# Mutating an antibody Fv against ribosomal protein uL23

The target, large ribosomal subunit protein uL23 from the DPANN group: MIIQYPLSTEKSIRLMESENKLIFVVSPKATKPEIKKEIEQMLKVTVDKVTVLIGADGRKRAYVKFGKDTPAIDVATKLGLM

The starting Fv: VH: EVQLQESGAELMKPGASVKISCKATGYDYTLLGLEWIKQRPGHSLEWIGEILAWIGKTYYNEKVKGKVTFTADASSNTAYMQLSSLTSEDSAVYYCARFDSKKQYWGQGTTLTVSS VL: DIELTQSPATLSVTPGDSVSLSCRASQSVLFLLHWYQQKSHESPRLLIKYASKLASGIPSRFSGSGSGTDFTLSINSVETEDFGVYFCQQRGIGTRTFGGGTKLDIK

Here is the predicted structure of the unmutated complex.
């Protein structure tokens, strides 16, 4: 599974509210299309955009923006994060 | 429709261990996130922790560190909570629960009585 | 640790009265605050999610307000079926915490 775990920090919660995004730690070799596909298939939702970066801890993070009809808070709740 | 069915009431002696089950029906991904909640008689609800089976992670309230272990069996769509080294402070009703953005599901509660 | 303080501990009212129940957090929980009702020998029932959103199947006489640290559950024109204990729960970062509860009794 490409997605390893979600981040649950004050920043990630504020992004959920303000930008309709969730942040995941992902496999180092994961590509944006692979991440988008796995999330869409697992949750049957639409992902608008995936942005990746390497965090200060050396782990690859995916910023996943959901479509307007898919509130990020609802996704987080479905995953057991909230 | 999702339903959570817990195992039956338990009467245990101090020092023993017990395993409480929570079987989900309605759909498979109930094991994606499942929480456990304790309520002693006349007391408030106390969050014990959660299992996120979809990523293989468990999270525990610090107050129950070393007391509680969560497991799950995907083939039977059943989650388990094991309590060890039982004391009278463990006597309570234990709920499993799943929170969804649209609806919340609770088991019926499992009463655990620990008496000497 | 985030602590939730509910007040009053007990509230005695006559059916038809309107009431407000308070929940105060020791630090900001943003909008991640839920309200539950529990009647004797029953599992808790979600009333309000995310501070102000009415849960499915809950009568419109229930409403929630607040954000950050101060939250209120309001019941407009209490009915006999509303007597029981009300809990707030925060679901912010890290742990999830319940308040101590407010018991709503018939006067």
């Amino acid at each position: 599974m490409i997605i390893q775990y979600p981040l649950s920090t004050e920043k990630s919660i504020r992004l959920m509210e303000s930008e309709n995004k969730l942040i995941f730690v992902v496999s180092p070799k994961a590509t944006k299309p692979e991440i988008k596909k796995e999330i869409e298939q697992m949750l049957k939702v639409t992902v608008d955009k995936v942005t990746v970066l390497i965090g200060a801890d050396g782990r690859k993070r995916a910023y996943v923006k959901f479509g307007k009809d898919t509130p990020a808070i609802d996704v987080a709740t479905k995953l057991g994060l909230m | 429709e999702v339903q959570l069915q817990e195992s039956g009431a338990e009467l245990m002696k101090p020092g023993a261990s017990v395993k409480i089950s929570c079987k989900a029906t309605g759909y498979d991904y109930t094991l994606l996130g499942l929480e456990w909640i304790k309520q002693r008689p006349g007391h408030s609800l106390e969050w014990i922790g959660e299992i996120l089976a979809w990523i293989g992670k468990t999270y525990y309230n610090e107050k129950v560190k070393g007391k509680v272990t969560f497991t799950a069996d995907a083939s039977s769509n059943t989650a388990y909570m094991q309590l060890s080294s039982l004391t009278s402070e463990d006597s309570a009703v234990y709920y499993c629960a799943r929170f969804d953005s649209k609806k919340q599901y609770w088991g019926q509660g499992t009463t655990l009585t620990v008496s000497s | 640790d985030i602590e939730l303080t509910q007040s009053p501990a007990t509230l005695s009212v006559t059916p038809g009265d309107s009431v407000s129940l308070s929940c105060r957090a020791s630090q900001s929980v943003l909008f991640l605050l839920h309200w539950y009702q529990q009647k004797s020998h029953e599992s808790p029932r979600l009333l309000i999610k995310y501070a102000s959103k009415l849960a499915s199947g809950i009568p419109s006489r229930f409403s929630g307000s607040g954000s950050g640290t101060d939250f209120t559950l309001s019941i407009n024109s209490v009915e006999t079926e509303d007597f029981g204990v009300y809990f707030c729960q925060q679901r912010g970062i890290g742990t999830r915490t319940f308040g101590g509860g407010t018991k709503l009794d018939i006067k």

The site centers on the target's C-terminal stretch, where a helix carrying Ile73, Asp74, Thr77, Lys78 and Leu79 runs into the tail Gly80, Leu81 and Met82. It also takes in Met42 and N-terminal residues between Met1 and Glu17.

Antibody residues are marked HC (heavy chain) or LC (light chain) and numbered sequentially along each chain; unmarked residues belong to the target. All structures and binding effects here are computed, and none has been measured.

## HC R98M + LC L30W + LC I93F

In the starting design, HC Arg98 hydrogen-bonds to the Lys78 backbone, LC Leu30 rests on Ile13, and LC Ile93 lies against Thr9, Glu10 and Ile13. Replacing all three is predicted to be neutral, and the start remains the running best.

HC Met98 loses the hydrogen bond, while LC Trp30 touches Glu10 and Ile13, and LC Phe93 meets Ser8, Thr9, Ile13 and Met82. The broader aromatic surfaces may offset the lost bond.

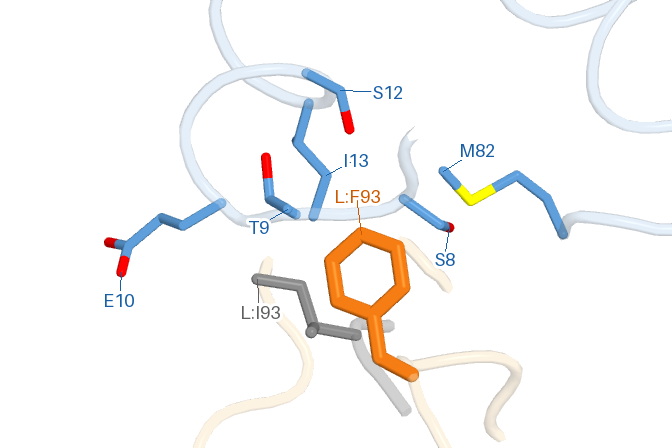
LC I93F near Ser8, Thr9, Ile13 and Met82, with the old side chain in gray, the new one in orange and target residues in blue. Here and below, any dashes link polar atoms that lie close in one sampled model; only those that persist from model to model count as bonds in the text.

## HC F99E + LC L30D + LC T95Q

HC Phe99 grazes Thr77, LC Leu30 contacts Ile13, and LC Thr95 has no lasting partner. This mutant is predicted to be harmful and is dropped.

No reliable bound structure emerges, so contacts cannot explain the result. One possible cost is stripping water from two carboxylates placed where hydrophobic side chains sat.

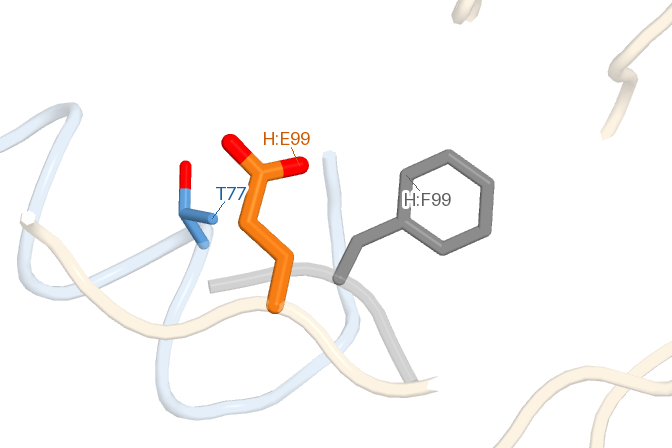
HC F99E beside target Thr77.

## HC I55R + HC D100N

HC Ile55, in CDR-H2, lies against Gln4 and Tyr5, while HC Asp100 brushes Thr77. The pair of mutations is expected to reduce affinity sharply.

The Fv cannot be placed on the target with confidence. A long, charged arginine may substitute poorly for compact isoleucine against this strand, though the loss of charge at HC 100 could also matter.

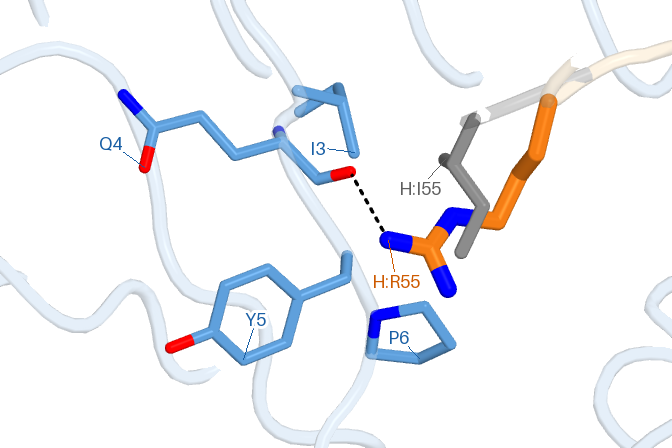
HC I55R with target Ile3, Gln4, Tyr5 and Pro6.

## HC K57M + HC S101P

HC Lys57 leans on Tyr5, and HC Ser101, in CDR-H3, touches Asp74. The mutant is predicted to be beneficial and becomes the running best.

HC Pro101 extends along the helix to Asp74, Thr77 and Lys78, whereas HC Met57 makes no consistent contact in this model. Proline may stiffen the loop while offering its ring to the helix, but neither mutation is tested alone.

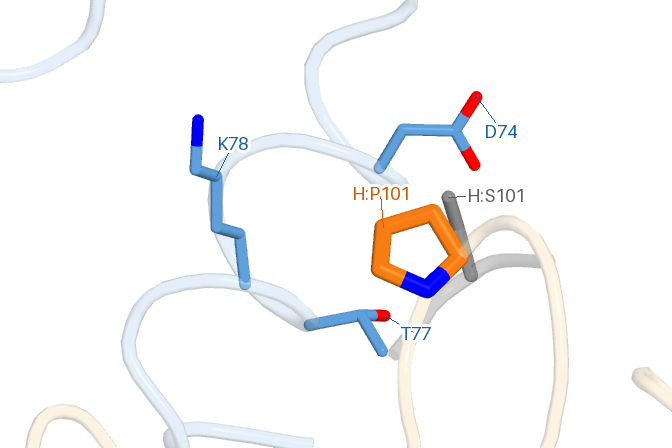
HC S101P with target Asp74, Thr77 and Lys78.

## HC F99A

In the running best, the ring of HC Phe99 sits against Thr77. Cutting it back to alanine is expected to enhance affinity, and the mutation is carried forward.

HC Ala99 hardly reaches Thr77. Elsewhere, LC Arg96 gains contact with Met82, while HC Pro101 loses Thr77 and LC Phe31 loses Ile73. Removing bulk may let the target's tail settle better between the two chains.

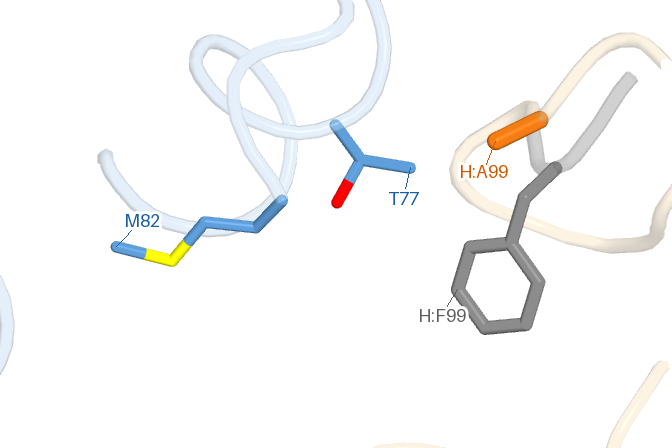
HC F99A with target Thr77 and Met82.

## HC L31F + LC Y50P

HC Leu31 skims Met42, Lys78 and Leu79. LC Tyr50 contacts Ile73 and Met82, and hydrogen-bonds to Thr77 and the Met82 backbone. Changing both is predicted to be harmless, though the mutant is not kept.

HC Phe31 finds no stable partner, and LC Pro50 only brushes Ile73. The contacts do not explain why so much can be lost at so little predicted cost.

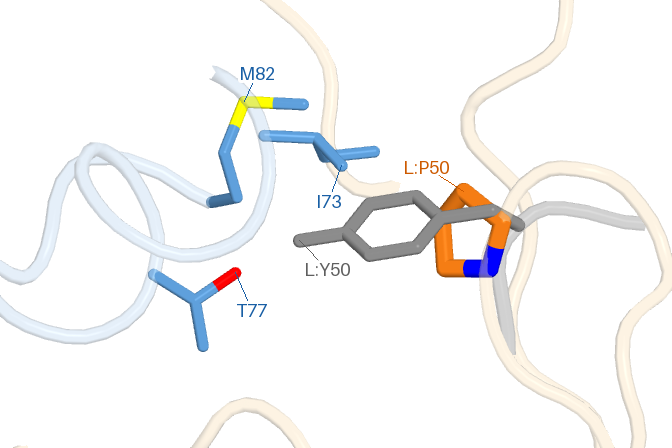
LC Y50P with target Ile73, Thr77 and Met82.

## HC L32E + HC A99H + LC F31V

HC Leu32 rests on Lys78, HC Ala99 lies just within reach of Thr77, and LC Phe31 covers Ile13, Met16 and Glu17. The combination is computed to be strongly unfavorable.

HC His99 contacts Thr77 and hydrogen-bonds to the Met82 backbone, but HC Glu32 scarcely meets Lys78 despite the opposite charge, and LC Val31 no longer reaches the target steadily. Lost hydrophobic contact and renewed bulk at HC 99 are both plausible causes.

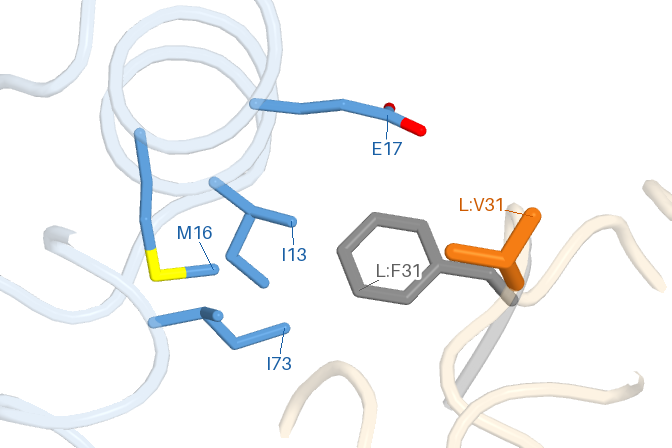
LC F31V with target Ile13, Met16, Glu17 and Ile73.

## HC G33S + HC L34M + HC K103G

HC Gly33, in CDR-H1, lightly touches Lys78 and Leu79; HC Leu34 and HC Lys103 make no persistent contact. The three mutations together are predicted to be helpful, and all join the running best.

HC Ser33 adds only a faint contact with Gly80, and the other two positions stay off the target. The gain may come from loop shape or packing within the Fv, since the interface offers no clear explanation.

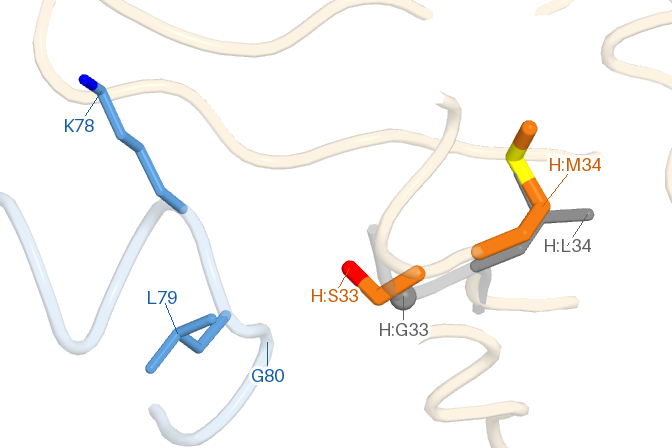
HC G33S + HC L34M with target Lys78, Leu79 and Gly80.

## HC L52R + LC L30V

HC Leu52 lies over Gly80, and LC Leu30 meets Ile13. This mutant is predicted to be highly deleterious.

HC Arg52 contacts Leu81 instead, LC Val30 loses Ile13, and LC Tyr50 gives up its bond to the Met82 backbone. Glycine allows a close approach that probably suits leucine better than a long, charged side chain, and valine may be too short to reach Ile13.

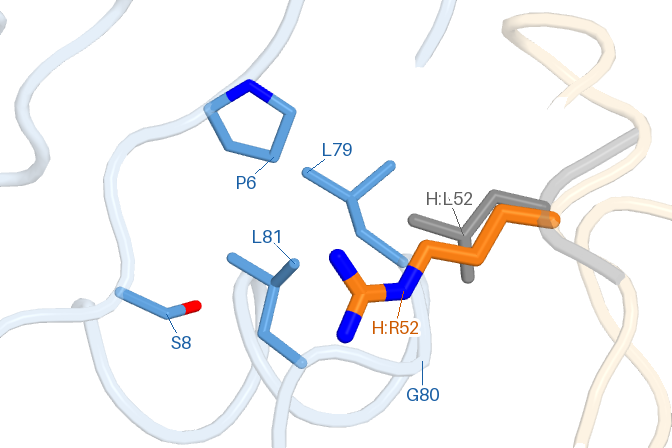
HC L52R with target Pro6, Ser8, Leu79, Gly80 and Leu81.

## LC R91I

LC Arg91, in CDR-L3, lies along Met82 and hydrogen-bonds to its backbone. Isoleucine here is expected to reduce affinity.

LC Ile91 still touches Met82 but cannot supply the side-chain hydrogen bond. Heavy-chain contacts also shift, with HC Trp54 losing Ile3 and Phe24. Because Met82 ends the target chain, a positively charged donor probably suits it better than a purely hydrophobic neighbor.

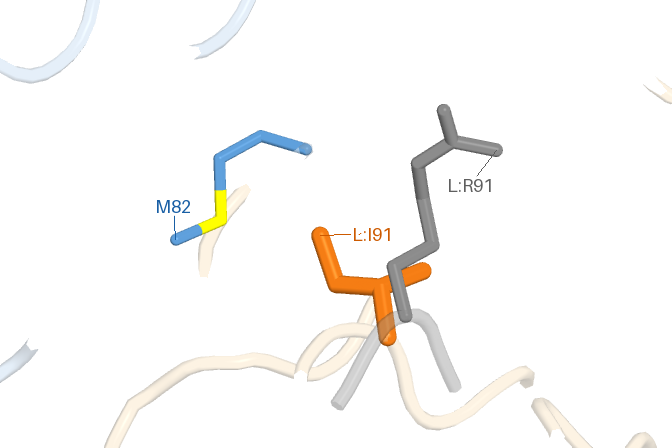
LC R91I beside target Met82.

## HC R98N + LC Y50I

HC Arg98 bonds to the Lys78 backbone, while LC Tyr50 engages Ile73, Thr77 and Met82. The double mutant is computed to be unfavorable.

HC Asn98 has no regular partner, and LC Ile50 keeps only Ile73. Earlier neutral mutants give up the hydrogen bonds at each position separately, so the cost may come from losing them together or from these particular replacements.

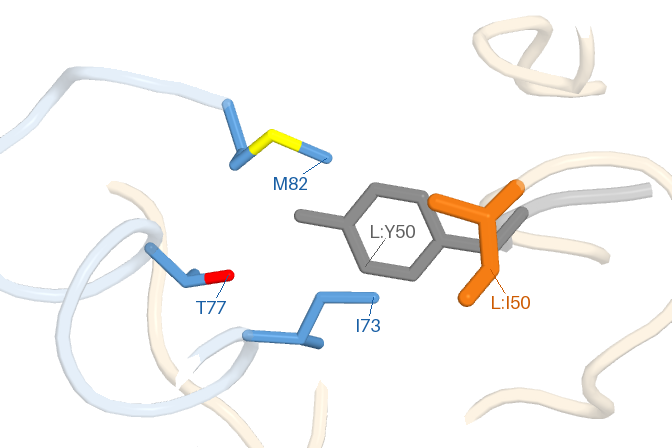
LC Y50I with target Ile73, Thr77 and Met82.

## HC Y29A + HC S33R

HC Tyr29 has no stable target contact, and HC Ser33 skims Lys78, Leu79 and Gly80. Mutating the two is predicted to be harmful.

HC Arg33 lies against Lys78 and hydrogen-bonds to the backbones of Thr77 and Lys78, yet HC Leu32 loses Lys78 and HC Trp54 loses Ile3 and Phe24. The arginine may displace its neighbors, or removing the tyrosine may leave CDR-H1 less well supported.

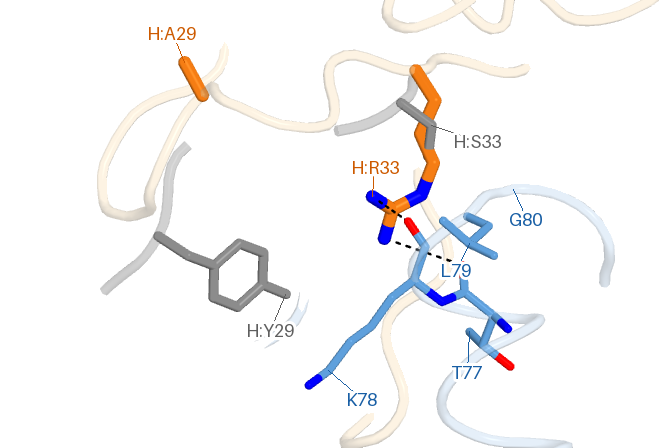
HC S33R + HC Y29A with target Thr77, Lys78, Leu79 and Gly80.

## HC W54Y + LC R96F

HC Trp54 nestles among Met1, Ile3, Pro6, Phe24, Met42 and Leu79, and bonds to the Leu79 backbone. LC Arg96 touches Met82 and bonds to the backbones of Gly80 and Leu81. The mutant is predicted to be deleterious.

HC Tyr54 retains only Met42 and Leu79, including the hydrogen bond, and LC Phe96 merely grazes Gly80 and Leu81. Tyrosine probably underfills the hydrophobic patch, although the lost bonds to the tail may contribute.

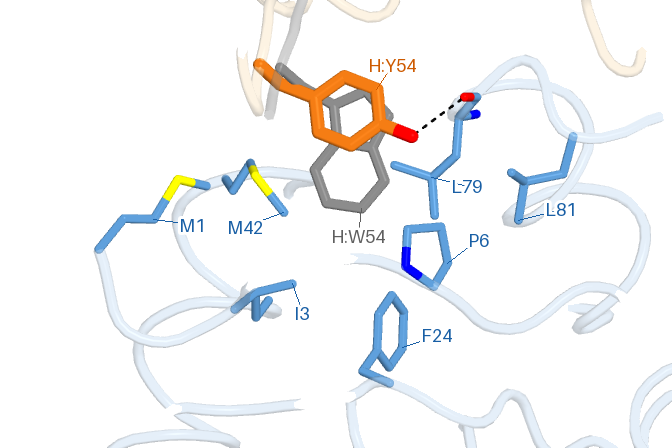
HC W54Y with target Met1, Ile3, Pro6, Phe24, Met42 and Leu79.

## HC W54D

Here HC Trp54 alone changes, exchanging the indole that spans that patch and bonds to Leu79 for a short carboxylate. This is expected to reduce affinity greatly.

HC Asp54 keeps just a marginal contact with Met1, and HC Leu32 and HC Ile55 also lose contacts. Together with the tyrosine mutant, this suggests that the patch needs a large, mostly nonpolar side chain.

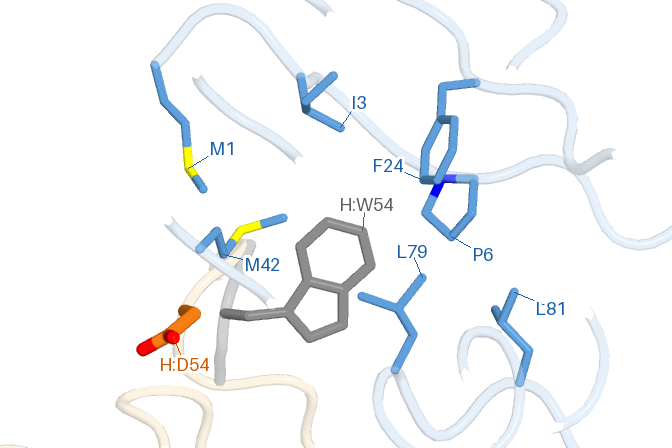
HC W54D with target Met1, Ile3, Pro6, Phe24, Met42 and Leu79.

## HC D28S + LC R96I

HC Asp28 brushes Lys44, and LC Arg96 engages the tail from Gly80 to Met82. The pair of mutations is computed to be very unfavorable.

Neither new residue holds a target contact. LC Tyr50 also loses its bond to Met82, and LC Ile93 loses Ser8. A branched hydrophobic side chain may disturb the tail while leaving its carbonyls unpaired, but an effect of HC D28S cannot be excluded.

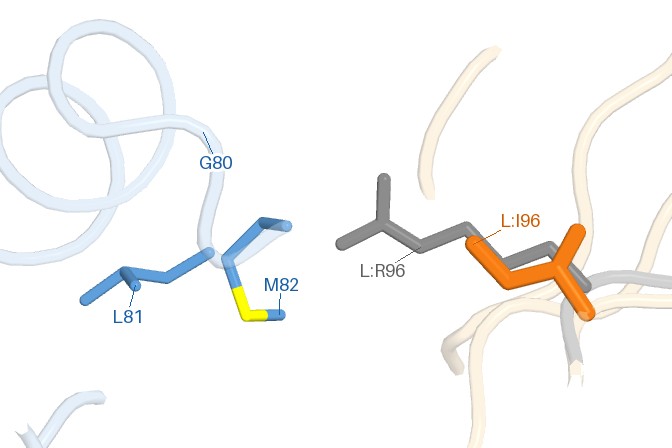
LC R96I with target Gly80, Leu81 and Met82.

## LC R96G

This mutation removes the LC Arg96 side chain, which bonds to Gly80 and Leu81 and rests against Met82. It is predicted to be neutral, and the running best keeps arginine.

LC Gly96 has no lasting contact and LC Arg91 loses its bond to the Met82 backbone, but LC His34 gains one. Arginine therefore appears dispensable at LC 96. Glycine may leave the tail room to find another partner, which isoleucine and phenylalanine might prevent.

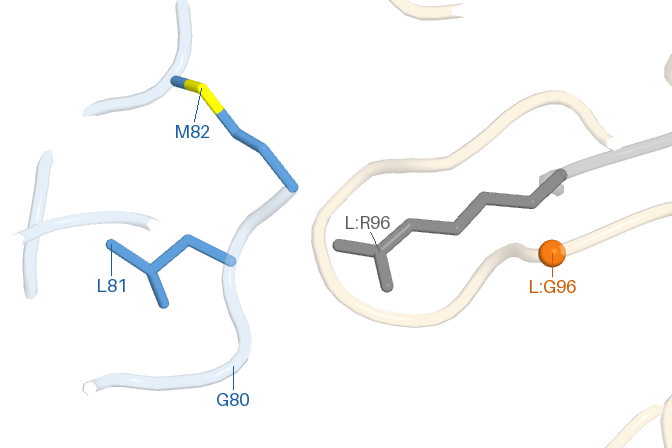
LC R96G with target Gly80, Leu81 and Met82.

## HC E50Q + LC F31S

HC Glu50 just reaches Gly80, while LC Phe31 spans Ile13, Glu17 and Ile73. The mutant is predicted to be harmful and is not kept.

HC Gln50 gains a hydrogen bond to the Gly80 backbone, but LC Ser31 loses the ring's contacts, LC Leu30 leaves Ile13, and LC Tyr50 loses its bond to Thr77. As with LC F31V, the missing ring is a likely cause, though neither mutant isolates it.

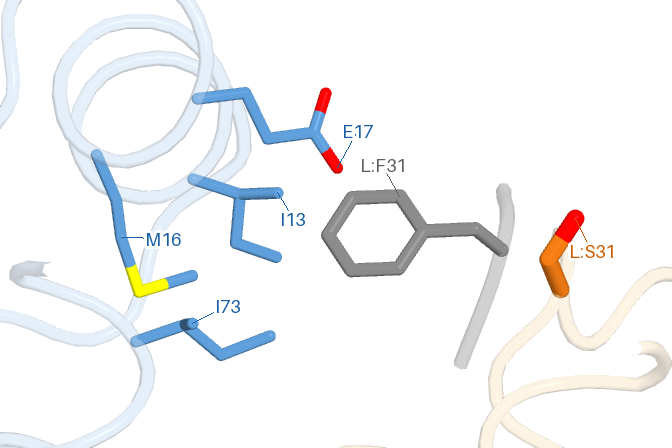
LC F31S with target Ile13, Met16, Glu17 and Ile73.

## HC G33S + L34M + K57M + F99A + S101P + K103G

The best design overall: VH: EVQLQESGAELMKPGASVKISCKATGYDYTLLSMEWIKQRPGHSLEWIGEILAWIGMTYYNEKVKGKVTFTADASSNTAYMQLSSLTSEDSAVYYCARADPKGQYWGQGTTLTVSS VL: DIELTQSPATLSVTPGDSVSLSCRASQSVLFLLHWYQQKSHESPRLLIKYASKLASGIPSRFSGSGSGTDFTLSINSVETEDFGVYFCQQRGIGTRTFGGGTKLDIK

It carries these six heavy-chain mutations with an unchanged light chain. It is computed to be far more favorable than the start, and its interface is modelled with confidence.

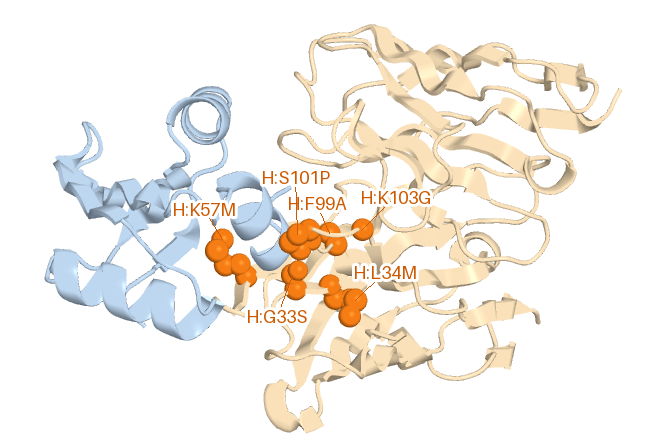
The whole final complex, with the target in pale blue, the Fv in pale orange and side chains that differ from the start as orange spheres.

## What uL23 wants from a binder

The predictions favor a large aromatic at HC 54, with tryptophan the best of those tried, covering the hydrophobic patch around Pro6, Met42 and Leu79. Mutants with several changes also point to keeping nonpolar side chains at HC 52 over Gly80, HC 55 by Tyr5, HC 32 by Lys78 and LC 30 by Ile13, along with the ring of LC Phe31.

At the target's tail, they favor a hydrogen-bond donor such as LC Arg91. LC Arg96, LC Tyr50 and HC Arg98 add bonds to the tail and the helix before it, although each is replaced in one neutral mutant. In CDR-H3, a small residue is preferred at HC 99, and HC Pro101 is favored in company with HC Met57.

The predictions argue against putting charge at the hydrophobic contacts, shrinking HC Trp54 or LC Phe31, and placing bulky hydrophobic residues at LC 91 or LC 96. They also disfavor mutants that gain a backbone hydrogen bond while giving up the nonpolar contacts of HC Trp54 or LC Phe31.